# Reshaping a nanobody against a Mirini cystatin domain protein

The target was a cystatin domain-containing protein from Mirini, a tribe of plant bugs, and the binder was a 124-residue nanobody. Every structure and binding outcome here was computed rather than measured.

Target sequence: MFRFFVLAFALVAATNAINLDAIKPIAGGLMKGTVAQEKLQSVLAQANSDEKVKSIDNVKMQVVAGIRFIVDFTTQEDKQCTAIWVDAPWKNPKIQNVSVSCK

Starting nanobody: QVQLVESGGGLVQAGGSLRLSCAASGRTSSILIVGWFRQAPGKEREFVAAIIWSSGSTYYADSVKGRFTISRDNAKNTVYLQMNSLKPEDTAVYYCAAAVLDPSGEMNGEFSYWGQGTQVTVSS

Computed backbone of the complex, before any changes:
């Protein structure tokens, strides 16, 4: 099952001096990313969270033994939450180490 | 954009070996992970092996550990799958796929680019 999500994030890191290391992805480094809202909703369901996603506010990714997602989102009840998980297609289940915290 | 082309599939007797190749072209500097997947008739596509581009770390499905080896040749932008001790149950179309940093500088966390597939048939 393959999805792509067209969300353009303008990274406001275009300054007078561009640090190439701050722009290029590095293994183990954090990067800006995207995630589909329905994907986030399914991750919450796997974690037995009842939260309903209203909007995704920030997505960071990290290449580890898989891809770690760090996703800030707002619920339908206007709570500010963060979900963290690792997508590792060689594992069962493929979504690992889900952590959801709100406040 | 990244294009992936698999090759090296074919017919082989059980116990034999094949080496698959995945040649990458286009924006290859954006590749973060390359994986091999396979799909047998009537079954869902399943993970086989992956290599993390920057570190060279490798990962395998339990069904292929010890028999298959994923590797890469950075000079040729090519990933290989060495398949040894092949079994009839390894018969499938094999796909390579890549997780990449997209042109906007954002990372899509899923495998977004796929090759056309190469058939591997293992006869008993």
């Amino acid at each position: 099952m393959f999805r792509f999500f067209v969300l353009a994030f303008a990274l406001v890191a275009a300054t007078n001096a561009i640090n190439l290391d701050a722009i290029k992805p590095i293994a183990g480094g954090l990067m800006k990313g995207t995630v589909a809202q329905e994907k986030l909703q399914s991750v919450l369901a796997q974690a037995n969270s009842d939260e309903k996603v209203k909007s995704i506010d920030n997505v960071k990714m990290q290449v580890v033994a898989g891809i770690r997602f760090i996703v800030d989102f707002t619920t339908q009840e206007d709570k500010q939450c963060t979900a963290i998980w690792v997508d590792a297609p060689w594992k069962n289940p493929k979504i690992q180490n889900v952590s959801v915290s709100c406040k | 954009q990244v294009q992936l082309v698999e090759s090296g599939g074919g017919l082989v007797q059980a116990g034999g070996s094949l080496r698959l190749s995945c040649a990458a072209s286009g924006r290859t500097s954006s590749i973060l992970i390359v994986g091999w997947f396979r799909q047998a008739p009537g079954k869902e596509r399943e993970f086989v092996a992956a290599i993390i581009w920057s570190s060279g770390s490798t990962y395998y499905a339990d069904s292929v550990k010890g028999r298959f080896t994923i590797s890469r040749d950075n000079a040729k932008n090519t990933v290989y799958l060495q398949m040894n001790s092949l079994k009839p149950e390894d018969t499938a179309v094999y796909y390579c796929a890549a997780a990449v940093l997209d042109p906007s500088g954002e990372m899509n966390g899923e495998f977004s680019y796929w090759g056309q597939g190469t058939q591997v048939t293992v006869s008993s």

The site spanned the target's strand residues Met31, Met61, Val63, Ile67 and Phe69, along with loops carrying Thr34, Pro89 and Trp90. It was largely hydrophobic, with charged neighbours such as Lys39 and Asp87. Numbering runs sequentially along each chain, not by an antibody scheme.

## Ala99Trp, Val100Ala and Leu101Ala

The first candidate changed three residues in the binder's CDR3 loop. Ala99 had grazed the target's Ile67, Val100 had no lasting contact, and Leu101 had rested on the target's Pro25 and Met31. With these replacements adopted, the binder was predicted to bind more tightly, and became the running best.

Trp99 reached the target's Ile67, Phe69 and Asp87, while neither alanine held a contact. The pose shifted, and binder Glu110 lost its salt bridge to Lys39. No single replacement could be credited.

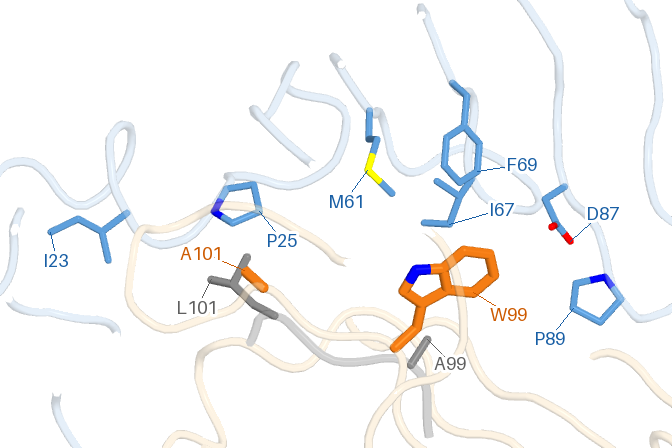
Ala99Trp and Leu101Ala near target Pro25, Ile67, Phe69 and Asp87, with old side chains gray, new ones orange and target residues blue. Each close-up shows one of several predicted models, with close polar atoms joined by dashes; a bond that most other predictions lack is treated as absent in the text.

## Trp99Tyr and Asn108Leu

Binder Trp99 had covered three target residues, whereas Asn108 only brushed the target's Thr34 and Met61. The pair was predicted to be affinity-neutral and was not kept.

In a shifted pose, Tyr99 packed against Ile67 alone and Leu108 made a backbone hydrogen bond to Thr34. Gains and losses may have cancelled.

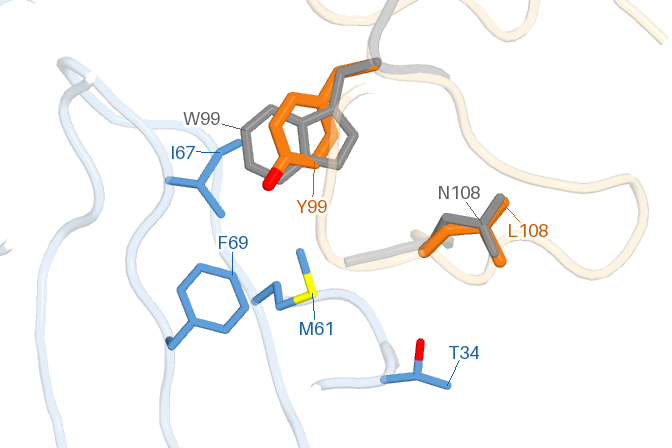
Trp99Tyr and Asn108Leu beside target Thr34, Met61, Ile67 and Phe69, with the old binder laid onto the new pose.

## Ile33Gln and Ser104Asn

In the binder's CDR1, Ile33 had sat against the target's Ile67, while Ser104 in CDR3 skimmed the target's Ala22. With both replacements included, the binder was expected to fall far short of the running best.

No reliable pose emerged. A polar amide against hydrophobic Ile67 was a plausible cause, though this candidate could not separate the two changes.

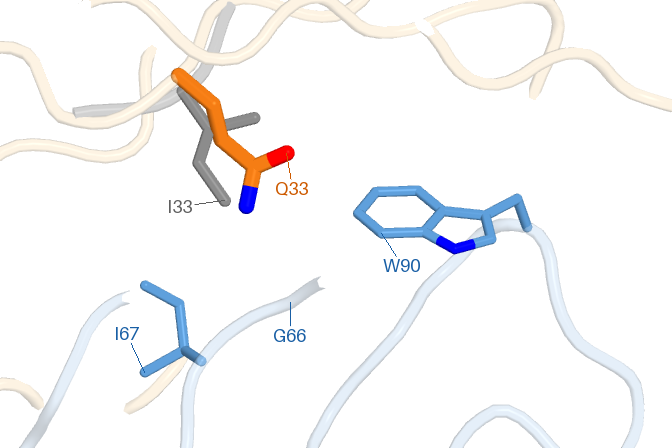
Ile33Gln near target Gly66, Ile67 and Trp90, with the variant laid onto the earlier pose.

## Ser54Asn and Trp99Gln

Ser54, in the binder's CDR2, had lightly touched the target's Ala27, and Trp99 lay across Ile67, Phe69 and Asp87. The model expected binding to hold, and the running best stayed.

Asn54 settled against Ala27, Gln99 only grazed Ile67, and binder Gly109 lost its backbone hydrogen bond with Thr34. The large ring seemed dispensable, unless Asn54 compensated.

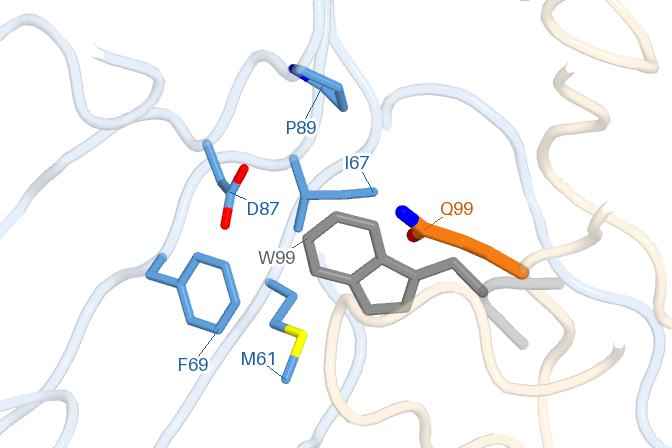
Trp99Gln facing target Met61, Ile67, Phe69 and Asp87.

## Ser104Arg and Glu106Arg

Binder Ser104 had been at the edge of the target's Ala22, and Glu106 against its Lys32 and Gly33. Once both arginines were introduced, the binder was modelled as neither tighter nor weaker, and they were dropped.

The pose moved, putting Arg104 on the target's Val12 and Arg106 on Thr34. These flexible side chains may have accommodated the added positive charge by finding new neighbours.

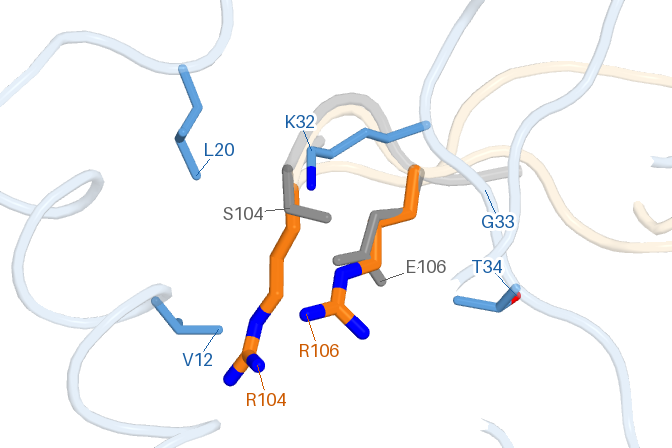
Glu106Arg and Ser104Arg with target Val12, Lys32, Gly33 and Thr34, the old binder laid onto the new pose.

## Ser112Ala

The binder's Ser112 had no persistent contact with the target. The computed verdict was unchanged binding, so the running best stood.

Ala112 made no lasting contact either, although binder Arg27 picked up the target's Asp21. The hydroxyl apparently contributed little.

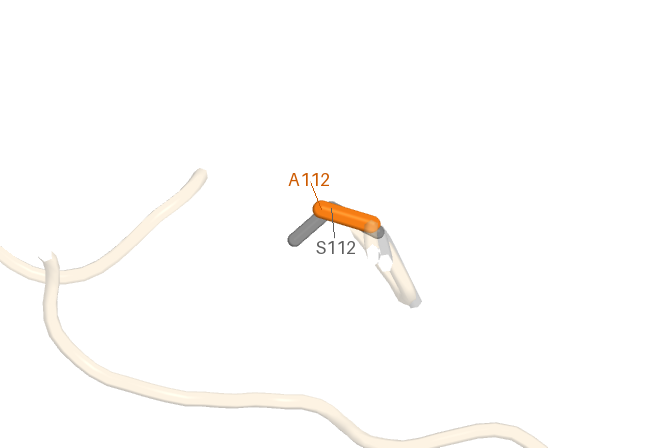
Ser112Ala, with no target residue close enough to draw.

## Leu32Gly

Binder Leu32 had nestled against the target's Pro25, Met31 and Val63. With glycine adopted, the binder was predicted to bind more loosely, and the replacement was discarded.

The nanobody took a different pose, with Gly32 just brushing the target's Leu20 and Ile23. Removing the side chain probably took away a hydrophobic anchor and loosened CDR1.

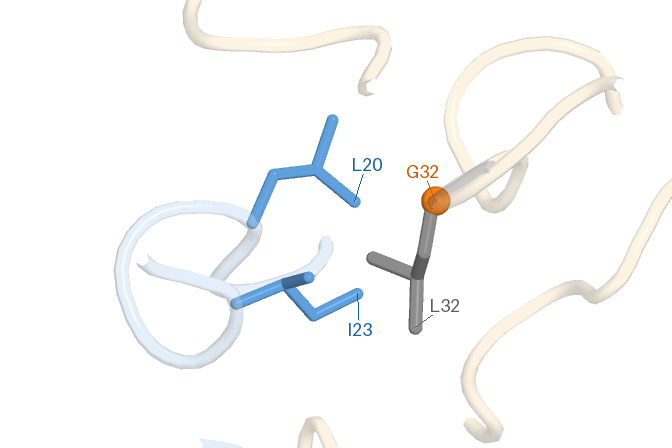
Leu32Gly near target Leu20 and Ile23, with the old binder laid onto the new pose.

## Ile33Thr

This candidate changed only binder Ile33, which packed against the target's Ile67. The prediction marked it as strongly affinity-reducing.

The model could not place the nanobody with confidence. Threonine keeps isoleucine's branching but is smaller and polar, so this result, like the glutamine one, suggested that position 33 needed a hydrophobic side chain.

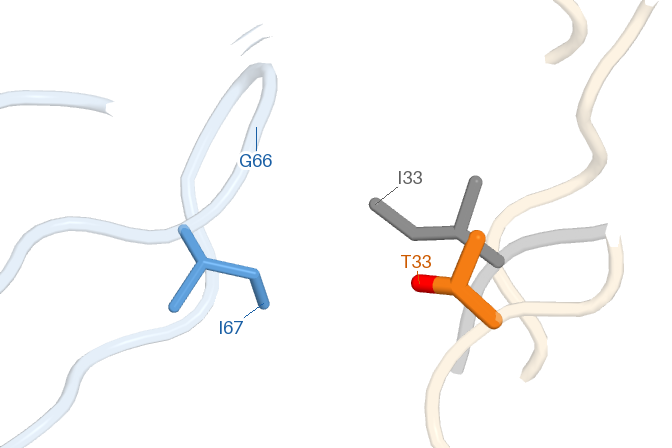
Ile33Thr beside target Gly66 and Ile67.

## Trp99Asn

Binder Trp99, still spanning the target's Ile67, Phe69 and Asp87, was now replaced on its own. The resulting binder was expected to track the running best closely, and did not displace it.

Asn99 hardly reached Ile67. Binder Ala101 gained the target's Pro25, while Gly109 lost its bond with Thr34. Tryptophan's broad contact seemed to bring little net benefit.

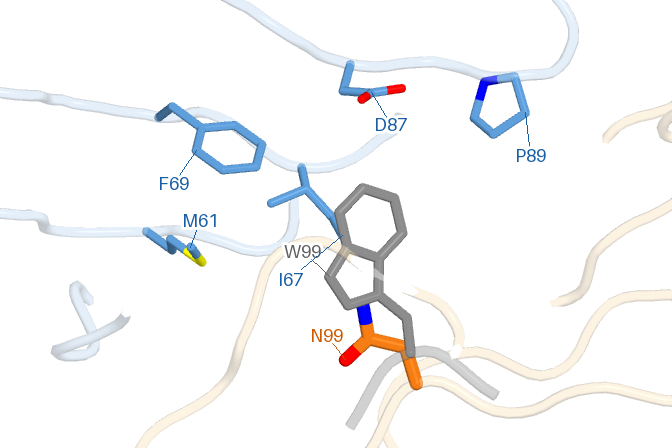
Trp99Asn facing target Met61, Ile67, Phe69 and Asp87.

## Leu32Met and Tyr59Trp

Binder Leu32 had contacted the target's Pro25, Met31 and Val63, and Tyr59 had leaned on its Ala65 and Trp90. The model expected binding to fall sharply, and neither replacement was kept.

There was no trustworthy pose to inspect. Both new residues were hydrophobic, so shape may have been the problem, but either could have been responsible.

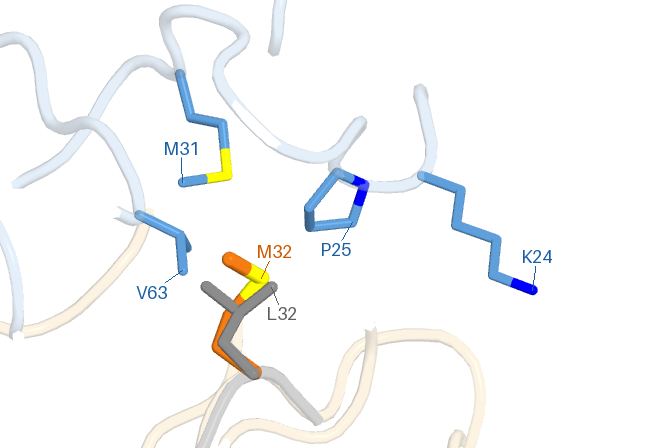
Leu32Met near target Lys24, Pro25, Met31 and Val63.

## Trp99Ala

This replacement restored the binder's original alanine, removing the ring that lay on the target's Ile67, Phe69 and Asp87. Once it was introduced, the nanobody became a tighter binder in the prediction, and the new running best.

Ala99 scarcely met Ile67, but the pose shifted. Binder Ile33 gained Val63, Gly109 made a backbone hydrogen bond to Thr34, and Glu110 recovered its salt bridge with Lys39. A small residue may have let the loops settle differently. Only Val100Ala and Leu101Ala now remained, so that pair improved on the start without tryptophan.

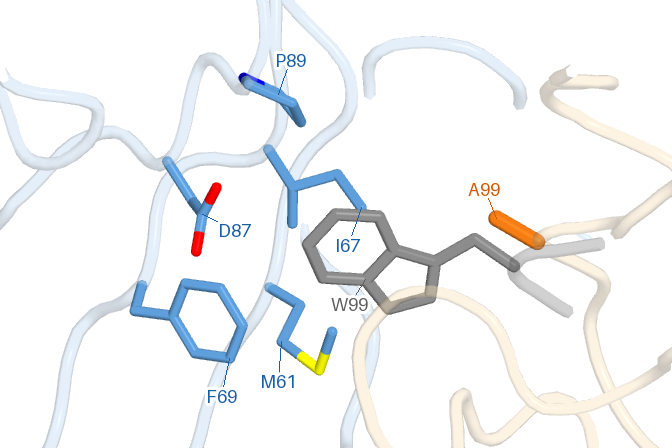
Trp99Ala opposite target Met61, Ile67, Phe69 and Asp87.

## Ile33Met and Ala99Trp

Binder Ile33 now touched the target's Val63 and Ile67, while Ala99 grazed Ile67. The predicted verdict was improved binding, and both replacements were carried forward.

Met33 packed on Ile67, and Trp99 covered Met61 as well as Ile67, Phe69 and Asp87. In the shifted pose, binder Glu110 lost Lys39 and Phe69 but escaped the like charge of Asp87. This design differed from the first candidate only by Met33, which pointed to methionine as the gain. Its flexible, nonpolar chain may have fitted better alongside the ring.

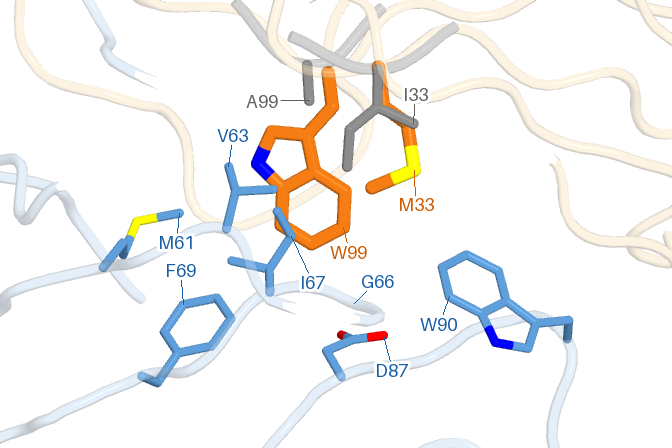
Ala99Trp and Ile33Met among target Met61, Val63, Ile67, Phe69 and Trp90.

## Arg27Asp, Gly105Ser and Gly109Pro

Binder Arg27 had no stable contact, Gly105 brushed the target's Ile23, and Gly109 shared a backbone hydrogen bond with Thr34. With all three replacements adopted, the binder was predicted to bind far more loosely, and they were dropped.

Asp27 and Ser105 held no contacts, and Pro109 only skimmed Thr34, Met61 and Phe69. As the pose moved, binder Met107 lost its own backbone bond with Thr34, and Trp99 left Met61. Proline, rigid and lacking an amide hydrogen, may have disrupted the backbone pairing, although it was not tested alone.

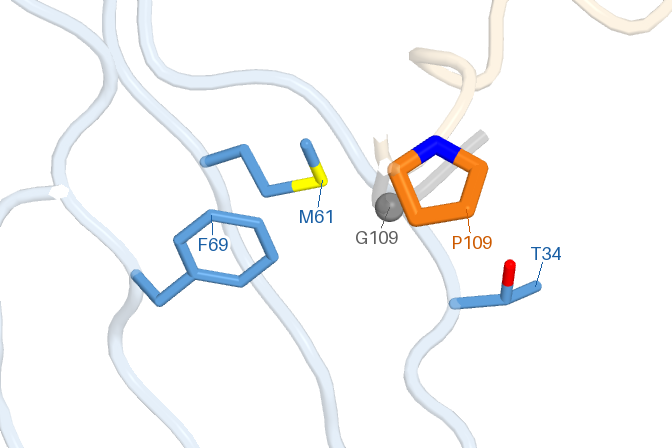
Gly109Pro beside target Thr34, Met61 and Phe69.

## Ser29Gly and Gly105Arg

The binder's Ser29 had no regular target partner, and Gly105 lay just within reach of the target's Ile23. The pair was computed to be affinity-reducing and was set aside.

After a shift in pose, Gly29 grazed Ile23 and Arg105 grazed Thr34. These faint contacts did not explain the decline.

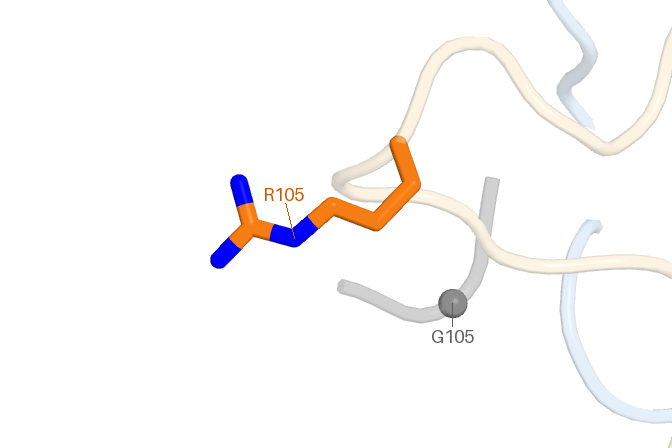
Gly105Arg, with the old binder laid onto the new pose and no target residue close enough to draw.

## Trp99Ile and Ser104Asn

Binder Trp99 had covered the target's Met61, Ile67, Phe69 and Asp87, while Ser104 now lacked a lasting contact. With these replacements included, the binder was expected to keep pace with the running best, which stayed in place.

Ile99 retained only Ile67, and Asn104 found no partner. In a shifted pose, binder Met33 gained Gly66, Met107 gained Ile67 and Glu110 regained Lys39, perhaps offsetting the lost ring and Gly109's lost bond with Thr34. Tolerance of Asn104 here cast further suspicion on Gln33 in the earlier pair.

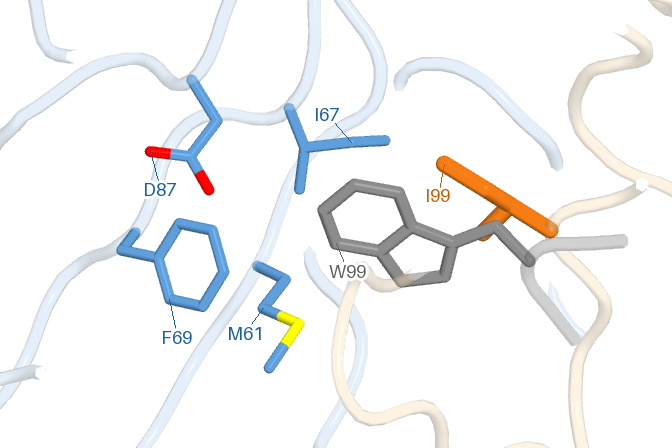
Trp99Ile facing target Met61, Ile67, Phe69 and Asp87.

## Met107Val and Ser112Ala

Binder Met107 had packed on the target's Met31 and Met61 and paired backbone to backbone with Lys32 and Thr34. Ser112 had no steady partner. The model expected binding to rise, and this candidate became the running best.

Val107 kept those contacts and added a backbone hydrogen bond to Thr34, while Ala112 stayed clear. Valine favors an extended backbone, which could have steadied the pairing. It was the likelier contributor, since Ser112Ala alone had been neutral, albeit in an earlier design.

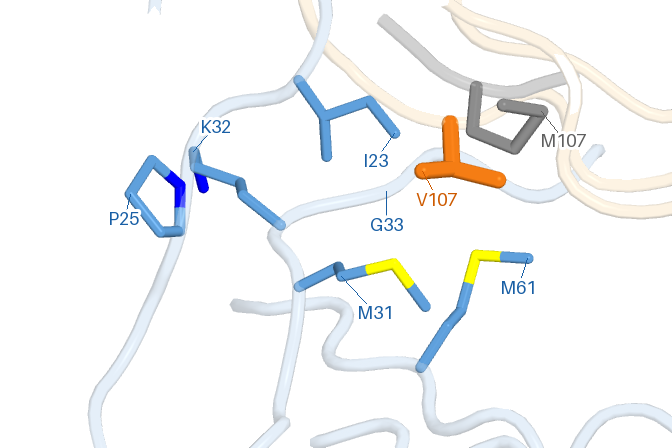
Met107Val near target Met31, Lys32, Gly33 and Met61.

## The resulting design

The best design overall carried Ile33Met, Ala99Trp, Val100Ala, Leu101Ala, Met107Val and Ser112Ala. It was predicted to bind far better than the start, with a confidently modelled interface.

Final nanobody: QVQLVESGGGLVQAGGSLRLSCAASGRTSSILMVGWFRQAPGKEREFVAAIIWSSGSTYYADSVKGRFTISRDNAKNTVYLQMNSLKPEDTAVYYCAAWAADPSGEVNGEFAYWGQGTQVTVSS

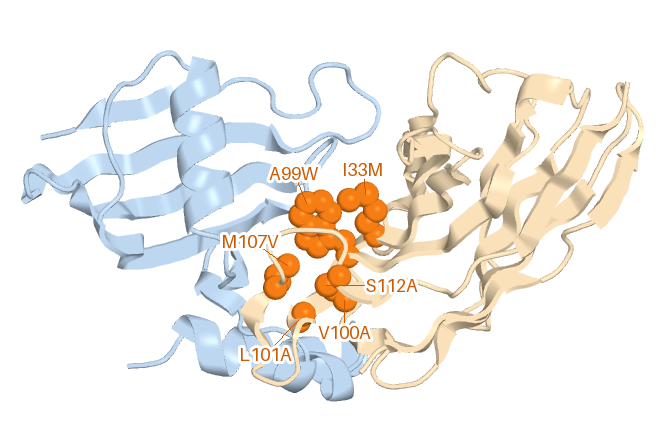
The final complex, with the target pale blue, the binder pale orange and side chains that differ from the start as orange spheres.

## What this target wants

The predictions favored hydrophobic packing combined with backbone pairing. Binder position 32 suited leucine against the target's Met31 and Val63. Position 33 needed a nonpolar chain against Ile67, with methionine preferred alongside Trp99. Binder Phe47, Ala50, Tyr59 and Phe111 surrounded the target's Pro89 and Trp90, and Ile52 met Val63, though none was varied alone.

In CDR3, the favored design paired Gly105, Val107 and Gly109 with the backbone of the target's Lys24, Lys32 and Thr34, while binder Glu106 formed a salt bridge to Lys24. Position 99 accepted small, polar and aromatic residues, and the alanine pair at 100 and 101 served well.

The predictions argued against polar residues at binder position 33 and glycine at 32. More tentatively, since these came only in combinations, they disfavored Met32 with Trp59, and replacing the glycines at 105 and 109.